Interviewer: The target is the 3-keto-5-aminohexanoate cleavage protein from Fulvivirga: MALHIQAALNGSRSKSDHTNVPVTIQELTQDAAEVVKAGAGSIHLHPRDTLGKETLHPEIVAETLLKLRTKVKVPIGISTGEWIEGPKTPDMIRNWTVLPDFASVNIHEENAVEIISLLRNKGIGVEAGVWTLESAHKLIKMGITDSLRVLIEPMESRVVEAIDNARSIWAELKKNKISTPLLLHGQNETTWKVLTFARAMGLSSRMGFEDTLWLPGGKQAGSNRELVEAALDQVAFLGGDPKF

The starting nanobody, numbered sequentially along its chain, is: QVQLVESGGGLVQAGDSLRLSCAASGRTSRIYTMAWFRQAPGKEREFVAAILWEPGITYYADSVRGRFTISKDNAKNTVNLRMNSLKSEDTAIYYCAAGGRYLPNFVENPNRYDYWGQGTQVTVSS

Structure prediction before any mutation:
Amino acid sequence: MALHIQAALNGSRSKSDHTNVPVTIQELTQDAAEVVKAGAGSIHLHPRDTLGKETLHPEIVAETLLKLRTKVKVPIGISTGEWIEGPKTPDMIRNWTVLPDFASVNIHEENAVEIISLLRNKGIGVEAGVWTLESAHKLIKMGITDSLRVLIEPMESRVVEAIDNARSIWAELKKNKISTPLLLHGQNETTWKVLTFARAMGLSSRMGFEDTLWLPGGKQAGSNRELVEAALDQVAFLGGDPKF
Amino acid sequence: QVQLVESGGGLVQAGDSLRLSCAASGRTSRIYTMAWFRQAPGKEREFVAAILWEPGITYYADSVRGRFTISKDNAKNTVNLRMNSLKSEDTAIYYCAAGGRYLPNFVENPNRYDYWGQGTQVTVSS
Repeated sequence: MALHIQAALNGSRSKSDHTNVPVTIQELTQDAAEVVKAGAGSIHLHPRDTLGKETLHPEIVAETLLKLRTKVKVPIGISTGEWIEGPKTPDMIRNWTVLPDFASVNIHEENAVEIISLLRNKGIGVEAGVWTLESAHKLIKMGITDSLRVLIEPMESRVVEAIDNARSIWAELKKNKISTPLLLHGQNETTWKVLTFARAMGLSSRMGFEDTLWLPGGKQAGSNRELVEAALDQVAFLGGDPKF
Repeated sequence: QVQLVESGGGLVQAGDSLRLSCAASGRTSRIYTMAWFRQAPGKEREFVAAILWEPGITYYADSVRGRFTISKDNAKNTVNLRMNSLKSEDTAIYYCAAGGRYLPNFVENPNRYDYWGQGTQVTVSS
């Protein structure tokens, strides 16, 4: 799998966080087109209903994916975070008819094994979300070797702590011979330093309004495209291939 | 649907320790983040500490880092705040808060918390 920058368009953010956070299917489609033009290699998003609430409802997932695919050709993935549909999540996934190319699963969640099994049975690529060393141990114990990617996602608010956690997770995966492609990203205050660390480690990374509203210099970003452009410029500045 | 009850506040001397507890009841299966906020007289409510219910990651305001510890007890659905080396500046009403969404990006934002306790007074005298 080629190294790349994934665009994380919205996460759980709303218009109250930033007026240009994409919420509607039209807004998500436009932002997807712009970040791909900027050089994003894949898309991560959280589908929303007409009230802007996160959802995994099959009809909304289908409409969102069909609309995005009119404008972009890169892989498109969505989150299965437990807070979105709670105990209804497995049934929502069972009823999907238009499928994402991949979906992220937070390994620490109690239903992670069930959700991974459902996604694999539908031919959906699994991004295994690992926030902690304990989650890395859980992933290794599951014995799953055919995930699309492992996401190293340190959630610490301080850069040193986030990088220490990311390093520990990375080392545990390598010690246990996990050959699955890795993607490393931070959020908020850690976003840009973790991107630099991911590049130094030869890992894919992620950028977008899900993770930060701010450009590296502290100016508020106007769009997901600006964030992706800044991420790609920062990677190229470190001597990497612009395509990563 | 979720009720939060704080306990453990009181009057202490500077340098002392104090432990606050917050018990959650009701529909607690939808709680993903719990936090402590505080409000001193004449000031705005400020973030103190938060914990993600799973996987237990903690966050602290800079003013309390190293002195305060947030922890949880899954069996009792409680969150605790152990406050060491208390200063007069720590005098405030302490509020427990709980959020129905996992949002580590927003732990410091009081508007992201759906449920609030009534508060417990902590007074630190010199």

Designer: All structures and binding outcomes here are computational predictions, and none has been measured.

Interviewer: What does E54S do in the binder's CDR2?

Designer: It is predicted to be harmless, with no real gain, so the parent sequence stays. The glutamate only grazes the target's H108 and W131, while serine hydrogen-bonds to H108 through its backbone. The long acidic side chain seems dispensable.

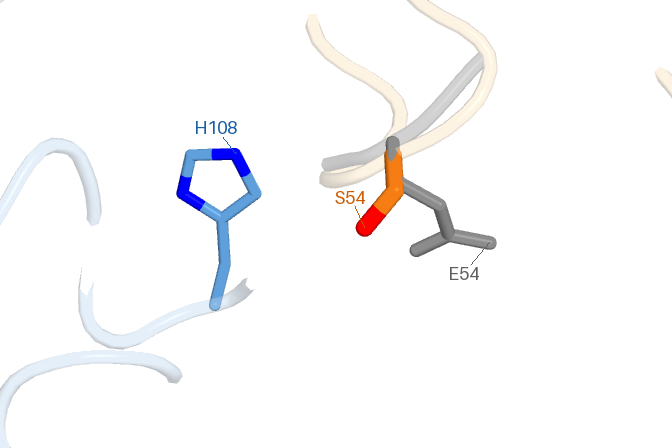
E54S beside the target's H108, with the old side chain gray, the new one orange and target residues blue. Here and below, any dashes link polar atoms that lie close in one sampled model; the text goes by what most predictions agree on, which may be fewer bonds.

Interviewer: And I57Y with Y59A, also in CDR2?

Designer: This pair is predicted to be very harmful. In the parent sequence, I57 rests against the target's W131, T132 and M155, while Y59 lies on S157 and hydrogen-bonds to the M155 backbone. The mutant has no reliable pose, so crowding at 57 and lost contact at 59 are only possible explanations.

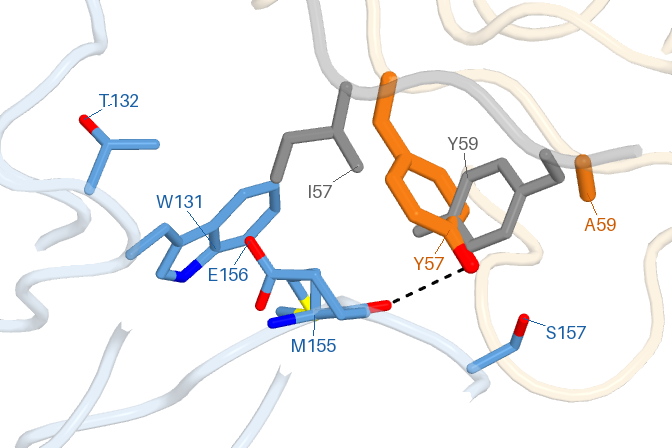
I57Y and Y59A near the target's W131, T132, M155 and S157.

Interviewer: How about Y32N in CDR1 with L103I in CDR3?

Designer: They are predicted to be harmless, but aren't kept. Asparagine merely brushes the target's E82 and W83, where tyrosine packs against W83, and isoleucine loses leucine's contact with the target's S12. Neither original contact appears essential.

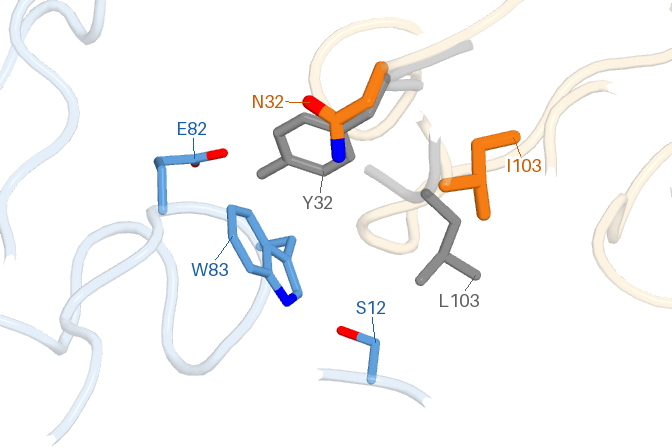
Y32N and L103I with the target's S12, E82 and W83.

Interviewer: What about R112K in CDR3?

Designer: That is predicted to be helpful, and it joins the parent sequence. Lysine preserves arginine's salt bridge with the target's D17, and the binder's Y102 gains a hydrogen bond to the target's H108. The slimmer side chain may let the loop settle differently.

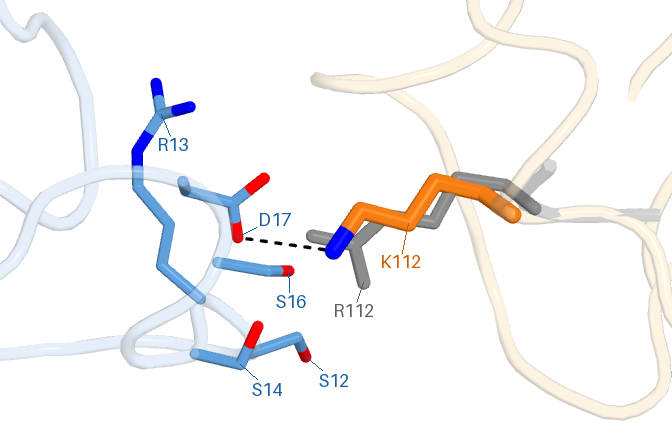
R112K beside the target's loop containing R13 and D17.

Interviewer: Suppose we combine L52D, N105D and F106N.

Designer: The combination is predicted to be severely harmful. Beforehand, L52 in CDR2 touches the target's W131. In CDR3, N105 hydrogen-bonds to the target's Q187 and N188, and F106 lies against R13 and D17. Afterwards, no dependable pose emerges. Placing a charge against tryptophan could be costly, but the substitutions can't be judged separately.

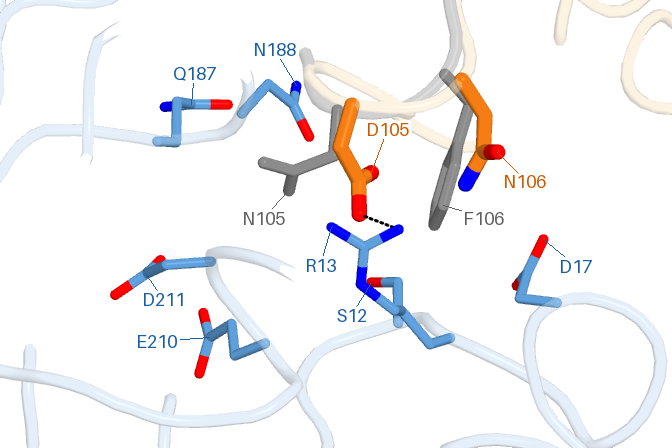
N105D and F106N near the target's R13, D17, Q187 and N188.

Interviewer: What happens with Y32T, E54S and N105L?

Designer: Together they are predicted to be helpful, and all three are carried forward. Leucine at 105 replaces a hydrogen bond to the target's Q187 with packing, and retains the backbone bond to N188. T32 gives up most of tyrosine's contact with the target's E82 and W83, and position 54 still just skims H108. The binder also loses I57's contact with W131 and Y102's bond to H108, so the contacts don't readily explain the gain.

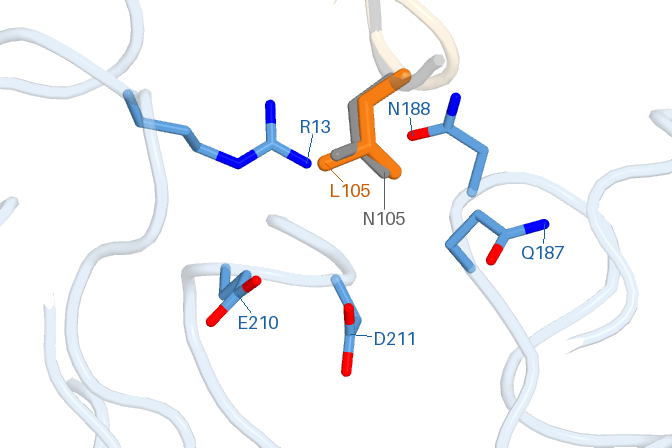
N105L among the target's Q187, N188 and E210.

Interviewer: And F106Y alone?

Designer: It is predicted to be harmless, and the parent sequence is unchanged. Phenylalanine leans on the target's S12 and R13, whereas tyrosine packs against D17 and hydrogen-bonds to both R13 and D17. Meanwhile, the binder's P55 loses contact with the target's T132. Extra bonds on a polar loop may do little more than replace bonds to water.

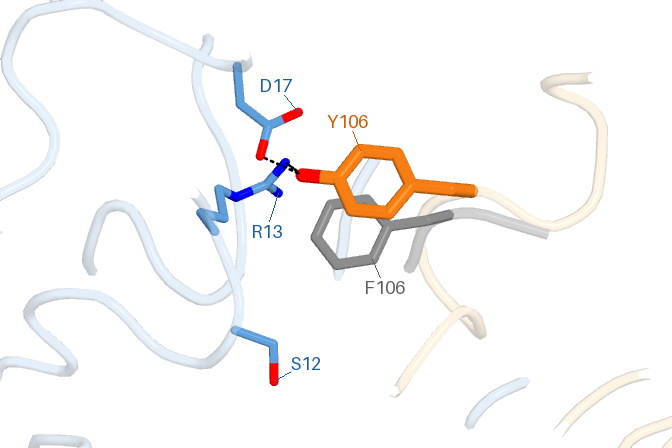
F106Y beside the target's S12, R13 and D17.

Interviewer: How does a mutant with S54I, L105N and F106H fare?

Designer: It is predicted to be strongly harmful. Isoleucine presses against the target's H108, which serine hardly reaches. N105 bonds to the target's E210 backbone but lacks leucine's contacts with Q187 and N188, and H106 keeps R13 while losing S12. CDR3 may be seated less well, though no single substitution can be blamed.

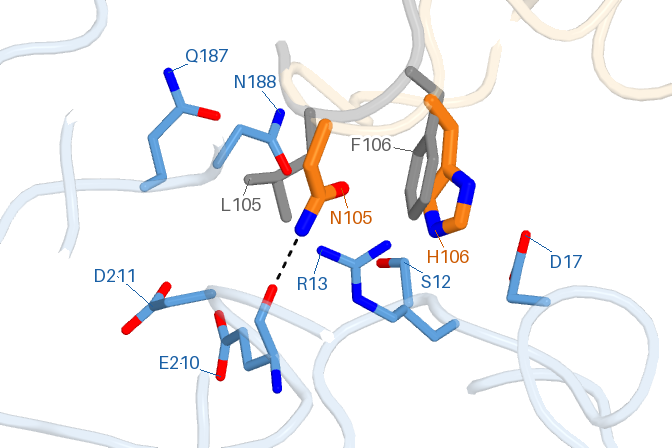
L105N and F106H near the target's S12, R13, Q187, N188 and E210.

Interviewer: What about Y102E in CDR3?

Designer: This substitution is predicted to be harmful. Tyrosine contacts the target's S12, W83 and W131, and glutamate retains only the first two. An aromatic ring probably suits the space between two tryptophans better than a carboxylate, which is costly to pull out of water.

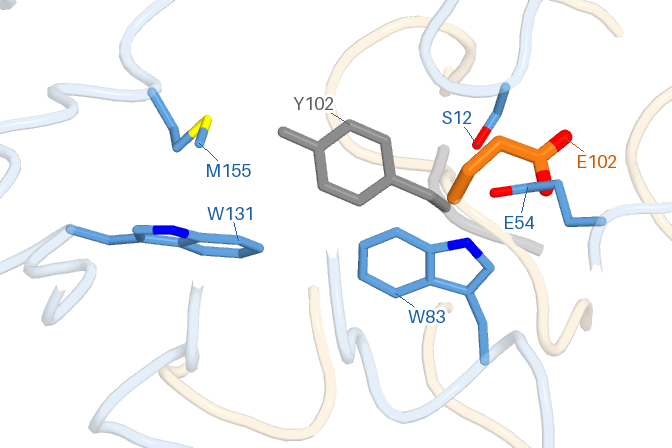
Y102E with the target's S12, W83 and W131.

Interviewer: And Y59R?

Designer: On its own, it is predicted to be very harmful. Yet arginine keeps both the bond to the target's M155 backbone and the packing on S157, and the binder's I57 regains W131. The contacts don't explain the loss, although the ring's shape or lack of charge may matter.

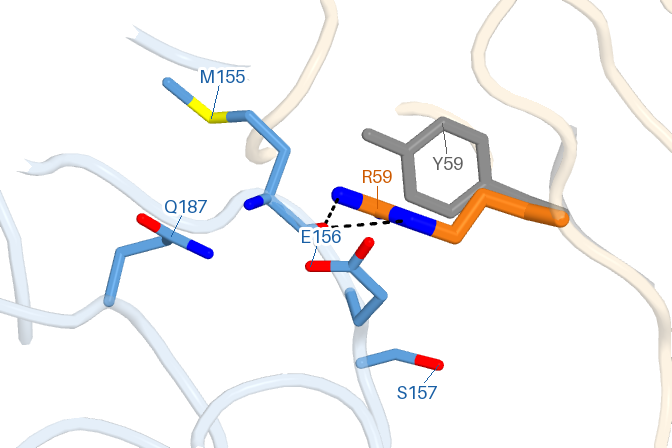
Y59R beside the target's M155, E156 and S157.

Interviewer: What comes of S54T, I57D and R101Y?

Designer: The set is predicted to be highly harmful. In the parent sequence, S54 and CDR3's R101 only graze the target's H108 and W83 respectively, while I57 sits against T132 and M155. The mutant can't be placed with confidence. Aspartate in that largely nonpolar contact is a plausible cause, but it isn't isolated.

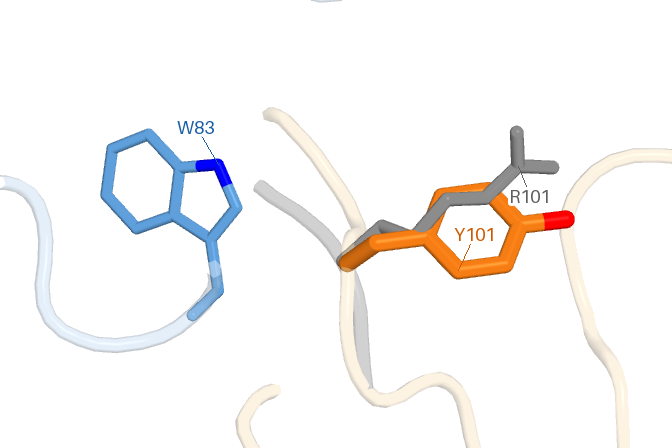
R101Y near the target's W83, with the mutant laid onto the parent sequence's pose.

Interviewer: How about T32Y, P104V and L105N?

Designer: They are predicted to be helpful, and this mutant becomes the parent sequence. The restored Y32 covers the target's E82 and W83, where threonine scarcely touches W83. Valine at 104 keeps proline's M155 contact and exchanges W131 for Q187. N105 preserves leucine's contacts and adds hydrogen bonds to the target's N188 and the E210 backbone.

The binder's R101 also settles against S12 and W83, and Y102 bonds to H108 again. Removing proline's constraint may let CDR3 fit more closely, though the credit is shared.

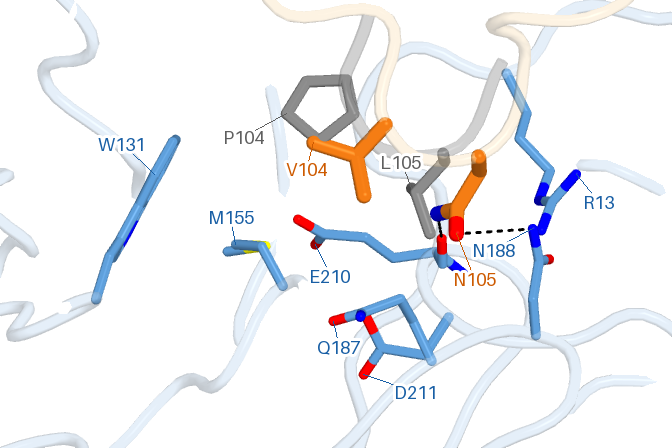
L105N and P104V among the target's W131, M155, Q187, N188 and E210.

Interviewer: What do Y102D and K112Q do?

Designer: Jointly they are predicted to be very harmful. Y102 packs against the target's W83, H108 and W131 and hydrogen-bonds to H108 and E109, but aspartate keeps only W83. Neutral glutamine loses lysine's salt bridge to D17. The binder's R101 and N105 shed contacts too, suggesting a general loosening of CDR3.

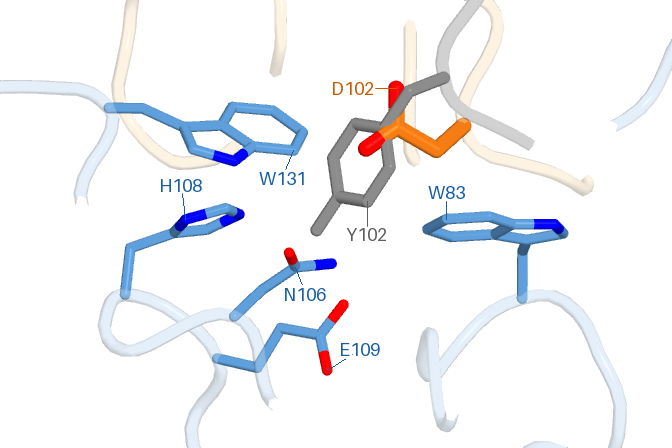
Y102D near the target's W83, H108, E109 and W131.

Interviewer: And F106D with V107I in CDR3?

Designer: The pair is predicted to be helpful, and both enter the parent sequence. Aspartate gives up phenylalanine's packing on the target's S12 and R13 and sits near the like-charged D17. Neither valine nor isoleucine at 107 steadily touches the target. The binder's Y59 gains packing on M155, while N105 loses one bond to N188. These contacts leave the improvement unexplained.

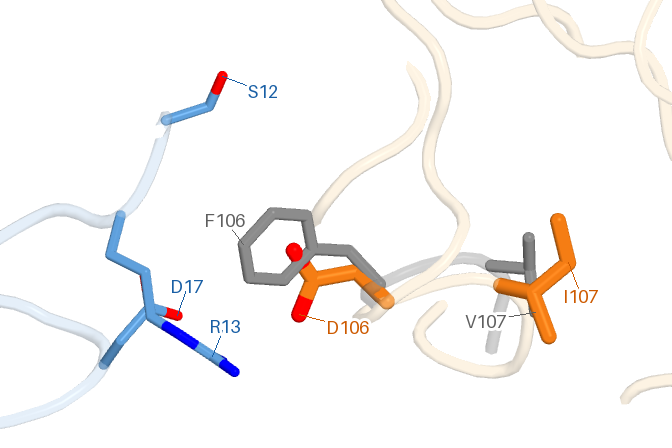
F106D and V107I beside the target's S12, R13 and D17.

Interviewer: What about P55E, Y59K and Y102L?

Designer: These are predicted to be severely harmful. In the parent sequence, P55 in CDR2 nestles against the target's H108, W131 and T132, Y59 holds M155 and S157, and Y102 spans W83, H108, E109 and W131. The mutant yields no trustworthy pose, perhaps because three well-fitted rings disappear at once.

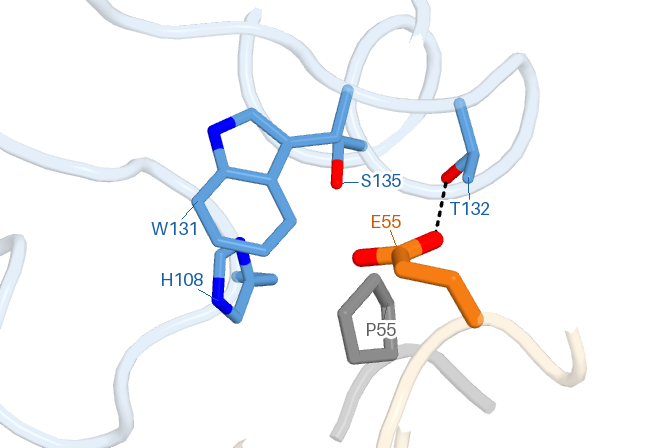
P55E near the target's H108, W131 and T132.

Interviewer: And Y102R?

Designer: It is predicted to be strongly harmful. Arginine still reaches the target's W83 and W131 and adds a salt bridge to E210, but loses tyrosine's contacts with H108 and E109. Although the binder's I57 regains W131, R101 loses S12, and N105 no longer packs on Q187 or N188. Since glutamate is also unfavorable here, the site seems to prefer tyrosine's ring and hydroxyl over either charge.

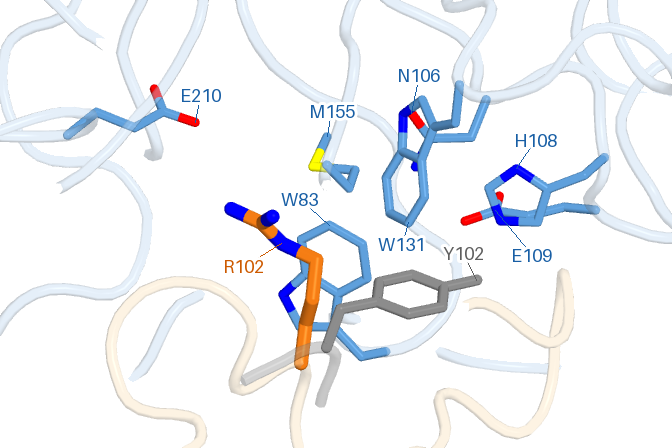
Y102R among the target's W83, H108, E109, W131 and E210.

Interviewer: Which design comes out best overall?

Designer: The one carrying E54S, P104V, F106D, V107I and R112K, which is predicted to be far better than the start and has a confidently modelled interface: QVQLVESGGGLVQAGDSLRLSCAASGRTSRIYTMAWFRQAPGKEREFVAAILWSPGITYYADSVRGRFTISKDNAKNTVNLRMNSLKSEDTAIYYCAAGGRYLVNDIENPNKYDYWGQGTQVTVSS

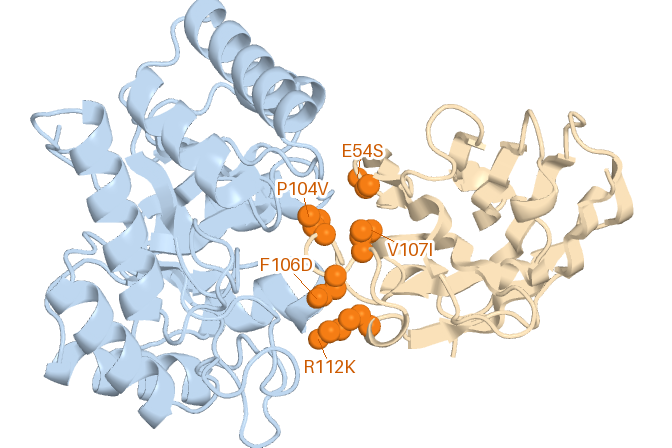
The final complex, with the target pale blue, the binder pale orange and side chains that differ from the start as orange spheres.

Interviewer: So what does this target want from a binder?

Designer: The predictions favor tyrosine at binder position 102, against the target's W83, H108 and W131, and tyrosine at 59, along M155 and S157. They also support keeping nonpolar L52, P55 and I57 over the target's W131, T132 and M155 patch, though these change only in combinations. Lysine is preferred over arginine at 112, opposite the target's D17. The binder's framework residues D62 and R65 form salt bridges with the target's R158 and E161, but their importance is untested.

In the favored design, the binder's V104 and N105 fit against the target's M155, Q187 and N188, with a small serine at 54 beside H108. Positions 32 and 106 accept more variety, depending on the accompanying substitutions. The clearest things to avoid are charged replacements for Y59 or Y102, and probably new charges on the nonpolar face of CDR2. An added hydrogen bond or salt bridge doesn't by itself ensure better predicted binding.